# Shaping a nanobody against an Agenet-like domain

The target is an Agenet-like domain-containing protein from cyanobacteria, possibly just one domain of it. The site spans several loops and nearby stretches of strand and helix, mixing charged and greasy side chains.

Target sequence: MNVTTIAFTSSTSEAPQYVFGDRVAVKDMCEPQYWATGRVVGLRIDEVYQPGWWYTVQLDLPNGFAEEYVQIDLIPEAQIPTLQEQWRLKA

Starting nanobody: QVQLQESGGGLVQAGGSLRLSCAASGSVFSIRNAGWYRQAPGKEREFVAGITLFGRTNYADSVKGRFTISRDNDTVYLQMNSLKPEDTAVYYCAARITLPSNPDYSDIYWGQGTQVTVSS

Modelled complex:
Amino acid sequence: MNVTTIAFTSSTSEAPQYVFGDRVAVKDMCEPQYWATGRVVGLRIDEVYQPGWWYTVQLDLPNGFAEEYVQIDLIPEAQIPTLQEQWRLKA
Amino acid sequence: QVQLQESGGGLVQAGGSLRLSCAASGSVFSIRNAGWYRQAPGKEREFVAGITLFGRTNYADSVKGRFTISRDNDTVYLQMNSLKPEDTAVYYCAARITLPSNPDYSDIYWGQGTQVTVSS
């Protein structure tokens, strides 16, 4: 097993909700089962536009596309089945 | 207080085109993602198209190749081409929006809807 440890200097006391390797989904307007999913490959703190933790997510797309998201844009991939059931009941 | 307002609906002949617009009123920090839903009488509301902050799009199979969603910072658009009678519905704009007063929180806002009627 290969392990990489990365340390940050933080201006906030809040721990990140996600860490390297976590599986996440990106909130969208379509049904939750179709939201893009990926793996967290980077973390940083922003102090200007939207203070708090930002996450680089490598999406499960053919081109390996990666984008940055804030915590409010993400949810654990494991929650998708519950969200999809809630979606179906509200239809 | 933020409200979404649709415009561009109306009556059009089959094969025609319409362009819907959705703008937010009030003070908005950012639109995280947005989309269009539609509901025909007696049917369940259905997803039509969505666009993320960075421009990734999703479409219902029934509109792929005919409809195009796009956005600038403040406005979301739906270009509807090759319209069919079965596209007749009330079209709703929806968006996840962050406000300047609380950038750590987003919520979903809905428009009141705009009627699209496609005559055969």

Numbering is sequential along each chain, with no antibody scheme. Every structure here is a computer model, and every effect on binding is predicted from those models rather than measured. All mutations are in the nanobody, and each mutant is built on the running best and compared with it.

## Around the three CDR loops

The first mutant has tyrosine in place of Arg56, which forms a salt bridge from CDR2 to target Glu67, and methionine in place of Ile108, which grazes target Met29 from CDR3. After these mutations, predicted affinity is far lower. No reliable bound arrangement emerges. The lost charge pair is a plausible cause, though the two changes cannot be separated.

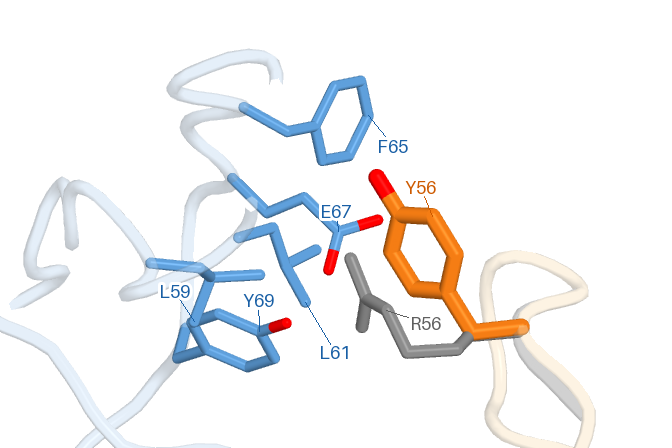
Tyrosine (orange) in place of Arg56 (gray), overlaid on the earlier pose, with target residues including Glu67 and Tyr69 in blue. Only one of the repeated predictions is pictured each time, with dashes for its possible hydrogen bonds; the text goes by what most predictions agree on, which may be fewer bonds.

In CDR3, leucines go in place of Pro103, whose backbone hydrogen-bonds to target Gln50, and Tyr105, which brushes target Ile72. This mutant is expected to bind about as strongly, so the starting design stays. Leu103 keeps the backbone bond and rests against target Pro51, but packing lost elsewhere may offset the gains.

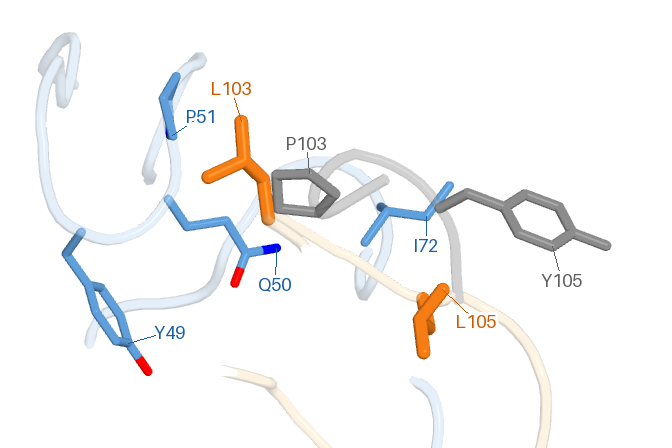
Leucines in place of Pro103 and Tyr105, with target Gln50, Pro51 and Ile72.

Next come serine in place of Arg56, the partner of target Glu67, and aspartate in place of Ala94, at the fringe of target Met29. The modelled interaction suffers badly, with no dependable placement of the binder. Removing a salt bridge and putting a charge beside a greasy methionine could each be costly.

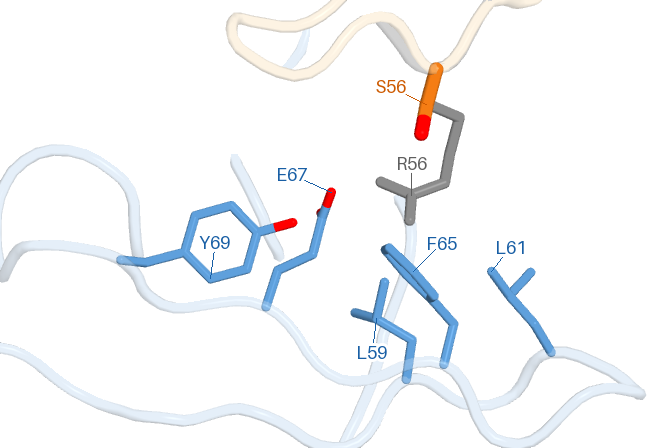
Serine in place of Arg56, overlaid on the earlier pose near target Glu67 and Tyr69.

Another mutant puts tryptophan in place of Ala94 and isoleucine in place of Thr98, CDR3 residues that skim target Met29 and Ile72 respectively. Against the target, this form is computed to perform far worse than the running best. There is no trustworthy complex to inspect, but tryptophan may be too bulky for alanine's space.

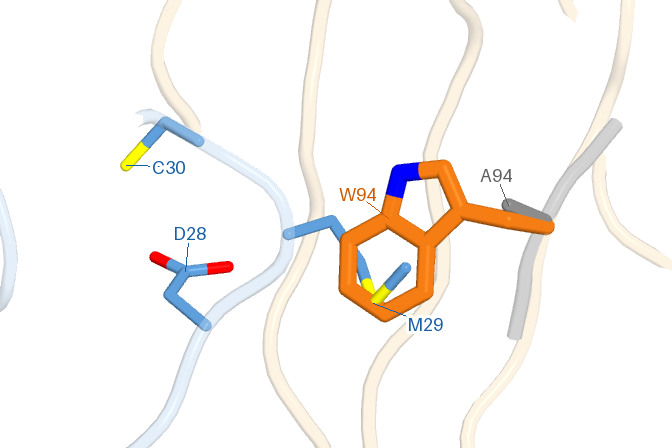
Tryptophan in place of Ala94, overlaid on the earlier pose near target Asp28, Met29 and Cys30.

## CDR1 and the target's Met29 and Asp73

Asparagine goes in place of Arg32, which pairs with target Asp73, and threonine in place of Pro103, the backbone partner of target Gln50. The predicted verdict is sharply reduced binding, without a settled pose. Since position 103 accepted leucine, suspicion falls mainly on the missing arginine.

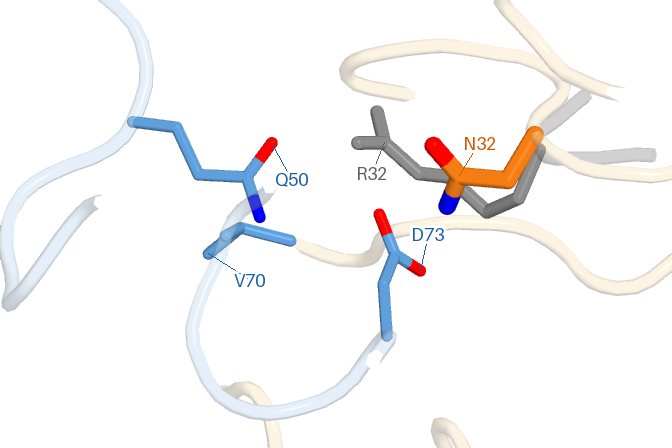
Asparagine in place of Arg32, with target Gln50, Val70 and Asp73.

Binder Asn33 hydrogen-bonds to the backbone of target Lys27 and lies against Asp28 and Met29, while binder Gly35 just reaches that methionine. With tyrosine in place of Asn33 and aspartate in place of Gly35, the binder may well hold on far less avidly, the models predict. They find no convincing fit, perhaps because this loop leaves little room for extra bulk or charge.

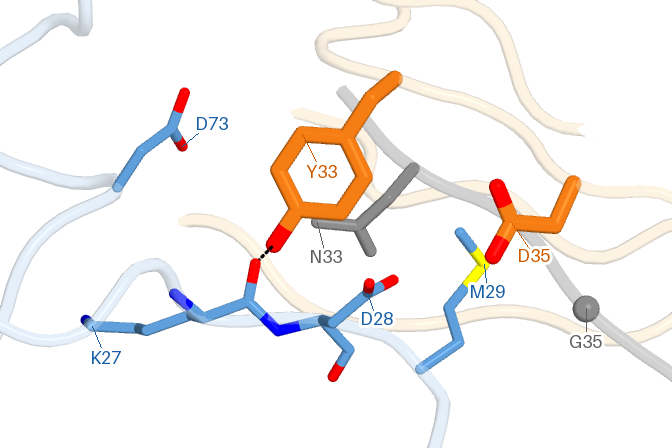
Tyrosine in place of Asn33 and aspartate in place of Gly35, with target Lys27, Asp28 and Met29.

Now threonine stands in place of Arg32 and arginine in place of Asn33, altering the partners of target Asp73 and the Lys27 backbone. After this pair, computed affinity is much lower and the pose is uncertain. An arginine one position along apparently cannot replace the original arrangement.

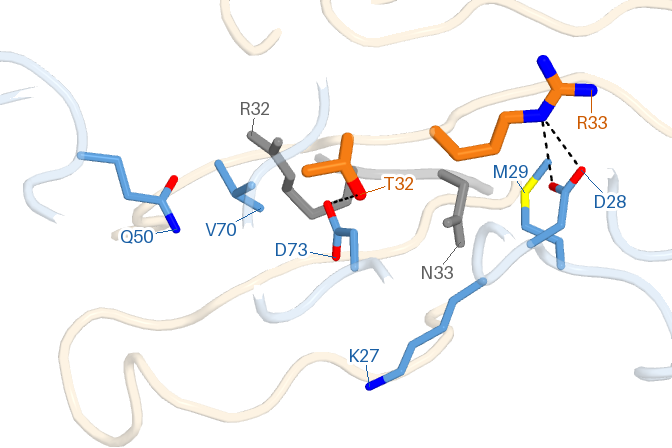
Threonine in place of Arg32 and arginine in place of Asn33, with target Lys27, Met29 and Asp73.

## CDR2 and the charged patch

In CDR2, tyrosines go in place of Ile51, which grazes target Asp28, and Phe54, which leans on target Glu67 and Tyr69. This mutant probably binds more strongly, by prediction, and becomes the running best. Tyr54 still lies against target Tyr69 and adds hydrogen bonds to Asp73 and the Val70 backbone, while binder Arg96 gains a salt bridge to that aspartate. Tyr51 makes no lasting contact, so the new hydroxyl at 54 is the likelier contributor, though it is not tested alone.

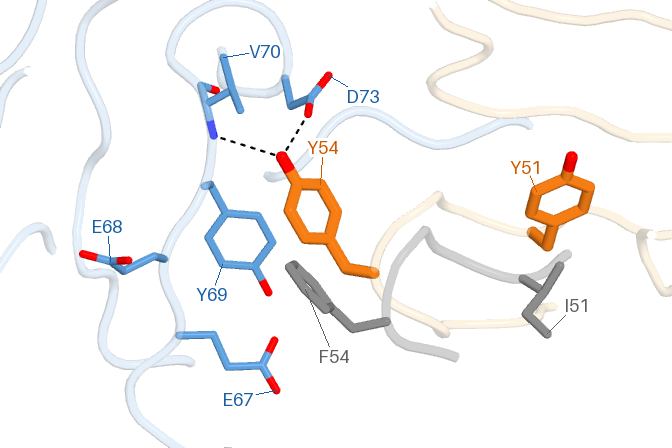
Tyrosines in place of Ile51 and Phe54, with target Tyr69, Val70 and Asp73.

Besides that salt bridge, binder Arg96 bonds to the backbone of target Ile72 and sits against the like-charged Lys27. Valine in place of Arg96 comes with tryptophan in place of Phe29, which brushes target Gln50. The predicted interaction suffers greatly, and no clear complex forms. Arginine's polar bonds may outweigh any repulsion from the lysine, although tryptophan could share the blame.

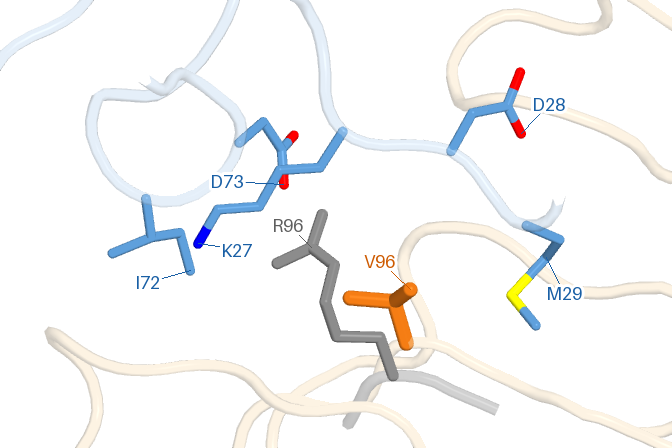
Valine in place of Arg96, with target Lys27, Ile72 and Asp73.

Glutamine goes in place of Phe29, at the edge of target Gln50, and proline in place of Asn58, which hydrogen-bonds to target Asp28 and touches Cys30. In the models this form performs on a par with the running best, and it is not kept. Gln29 finds no steady partner and Pro58 retains only the Cys30 contact, suggesting that the hydrogen bond is dispensable.

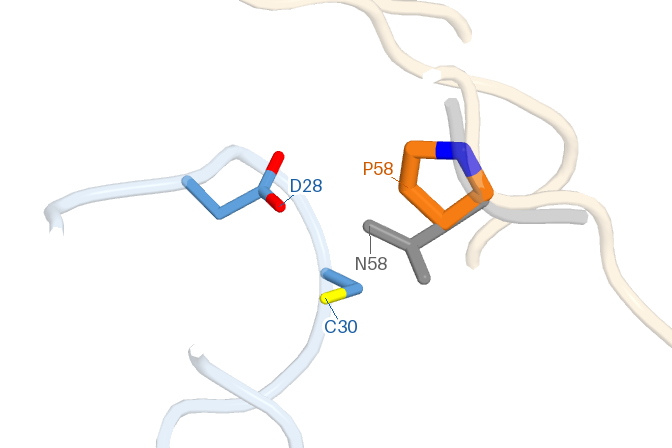
Proline in place of Asn58, with target Asp28 and Cys30.

Lysine in place of Arg32, which rests on target Ile72 and pairs with Asp73, accompanies glycine in place of Ala34, which skims target Met29. The computed verdict is much reduced binding, with no reliable pose. Charge alone may not replace arginine's broad, flat hydrogen-bonding group, or glycine may loosen CDR1.

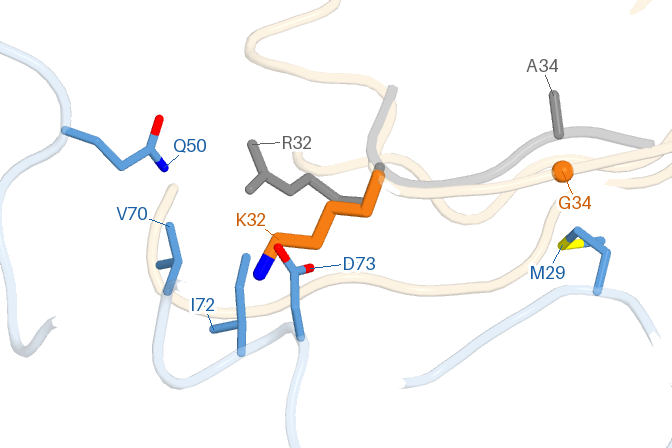
Lysine in place of Arg32 and glycine in place of Ala34, overlaid on the earlier pose near target Met29, Ile72 and Asp73.

Binder Arg32 and Arg96 both form salt bridges to target Asp73. With tyrosine in place of Arg32 and valine in place of Arg96, the binder is expected to grip far less avidly. Its position is unresolved, plausibly because the aspartate loses both positive partners.

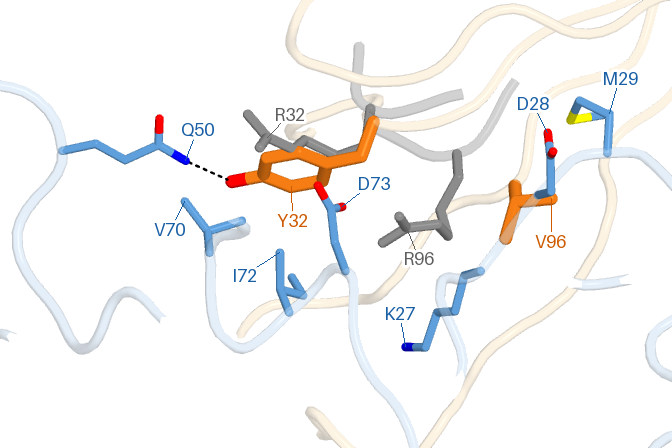
Tyrosine in place of Arg32 and valine in place of Arg96, with target Lys27, Ile72 and Asp73.

## CDR3 and the target's Lys27 and Gln50 loops

Isoleucine goes in place of Leu53, which has no regular target contact, and threonine in place of Ser106, which grazes target Lys27 and Ile72. After these mutations, predicted affinity is higher, and both carry forward. Ile53 only brushes target Asp73 and Thr106 touches what serine did, so the contacts do not explain the gain.

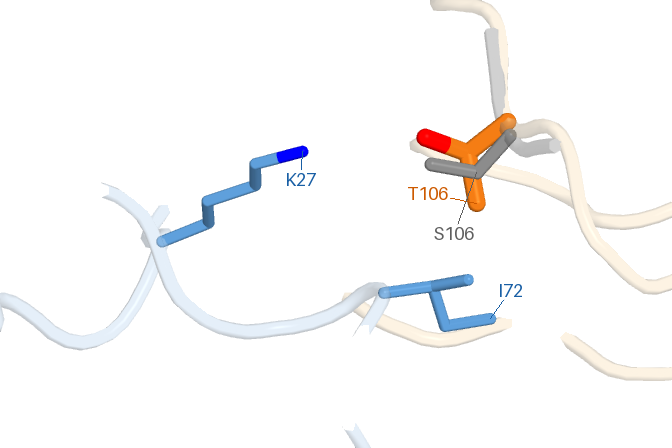
Threonine in place of Ser106, with target Lys27 and Ile72.

Next, tyrosines go in place of Asp104 and Thr106. Both old residues lightly touch target Ile72, and the threonine also reaches Lys27. The models say this mutant probably binds more strongly, making it the running best. Tyr104 lies against target Pro51 and Gly52, while Tyr106 both packs against and hydrogen-bonds to target Lys27. Binder Phe29 and Ser30 also engage the target's Gln50 loop. The large rings seem to span gaps that shorter side chains left open.

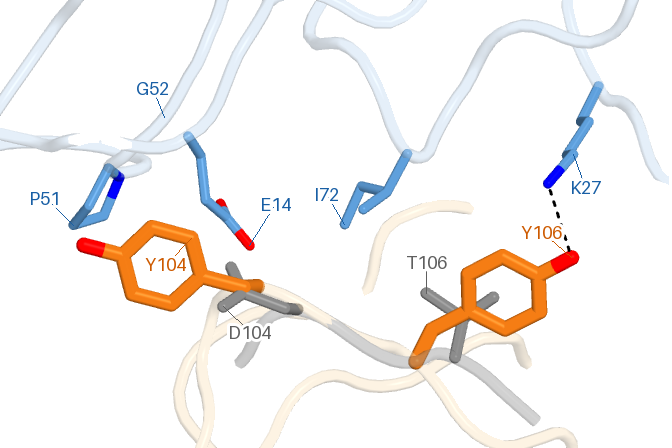
Tyrosines in place of Asp104 and Thr106, with target Lys27, Pro51 and Gly52.

Methionine in place of Asn58, the partner of target Asp28 and Cys30, is paired with lysine in place of Pro103, which bonds to target Gln50 and rests on Pro51. The modelled interaction suffers heavily. Met58 keeps only the Cys30 contact, Lys103 loses the backbone bond and packing, and binder Phe29 and Ser30 let go of the same loop. Since position 58 gave up its hydrogen bond harmlessly before, lysine looks the likelier cause.

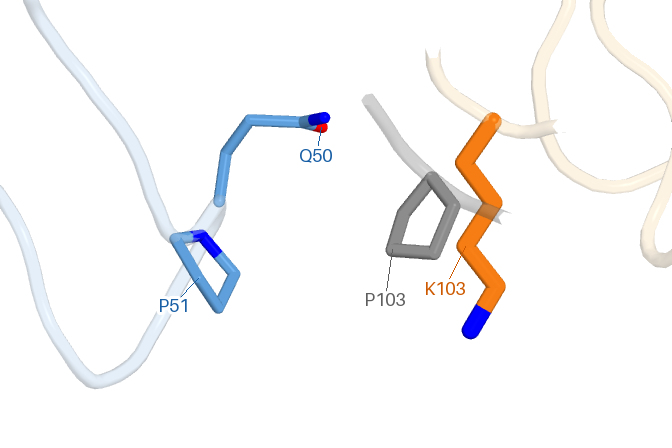
Lysine in place of Pro103, with target Gln50 and Pro51.

## The strand around target Tyr69

Threonine goes in place of Tyr54, which engages target Tyr69, Val70 and Asp73, and glutamate in place of Tyr106, which holds target Lys27. This form is predicted to perform worse than the running best. Thr54 bonds to target Glu67 instead of Val70 and Asp73. Glu106 gains a salt bridge to target Lys27 but sits near the negative Asp73, so repulsion and lost contacts may outweigh the new bonds.

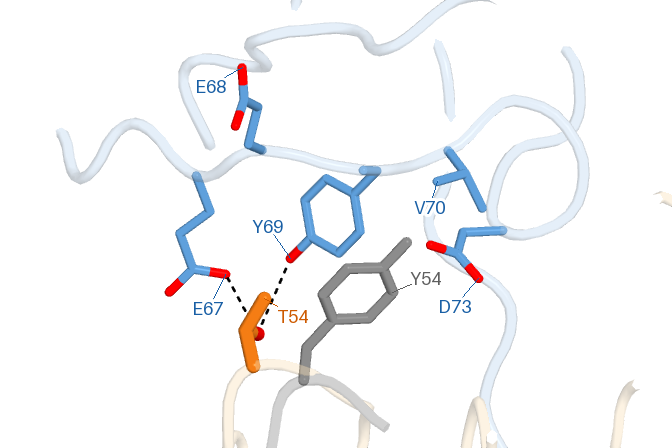
Threonine in place of Tyr54, with target Glu67, Tyr69, Val70 and Asp73.

Phenylalanine in place of Tyr54, the hydrogen-bond partner of target Val70 and Asp73, comes with valine in place of Tyr105, which skims target Ile72. The predicted verdict is greatly reduced binding, with no credible pose. Losing the hydroxyl may matter, but earlier designs docked with Phe54, and one with Leu105, so the contacts do not fully explain the drop.

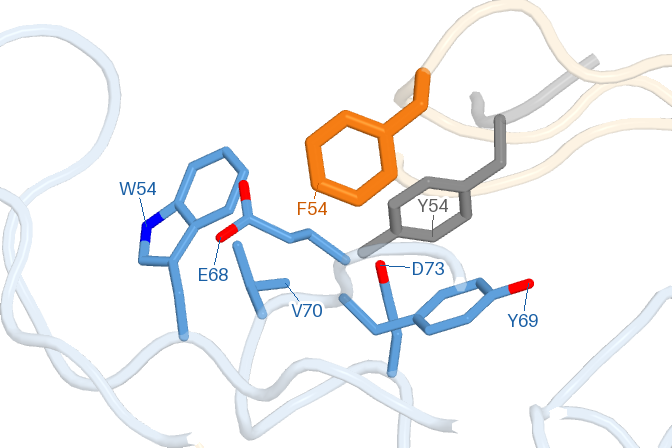
Phenylalanine in place of Tyr54, with target Tyr69, Val70 and Asp73.

## The whole interface

The best design carries Tyr51, Ile53, Tyr54, Tyr104 and Tyr106. Its interface is modelled with confidence, and it is predicted to bind far better than the start.

Final nanobody: QVQLQESGGGLVQAGGSLRLSCAASGSVFSIRNAGWYRQAPGKEREFVAGYTIYGRTNYADSVKGRFTISRDNDTVYLQMNSLKPEDTAVYYCAARITLPSNPYYYDIYWGQGTQVTVSS

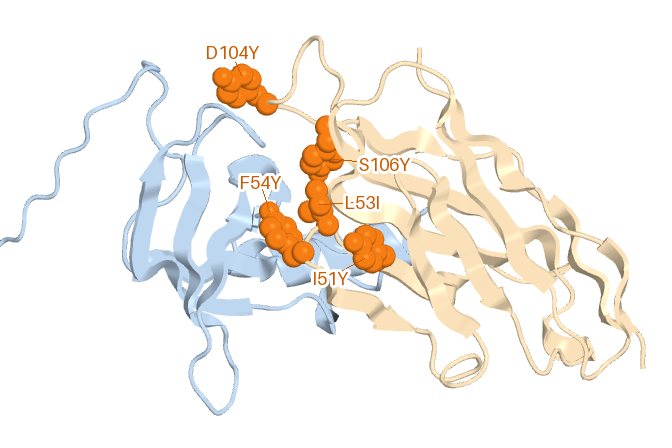
The final complex, with the target pale blue, the binder pale orange and the changed side chains as orange spheres.

The predictions favor arginines at binder positions 32, 56 and 96, facing the target's acidic residues. In the final model, Arg32 pairs with target Asp73, while Arg56 and Arg96 engage the side chain and backbone of target Asp28. Every mutant lacking one of these arginines fares far worse, though each also carries a second mutation.

They also favor tyrosines at 54 and 106, where packing combines with hydrogen bonding, and at 104, where the ring covers target Pro51 and Gly52. Position 103 does best when its backbone still reaches target Gln50, as with proline or leucine. Binder Asn33 and the untested framework aromatics Tyr37 and Phe47 surround target Met29.

The models discourage added bulk or charge near that methionine, at binder positions 33, 35 and 94, along with lysine at 103 and an acidic side chain at 106, close to target Asp73.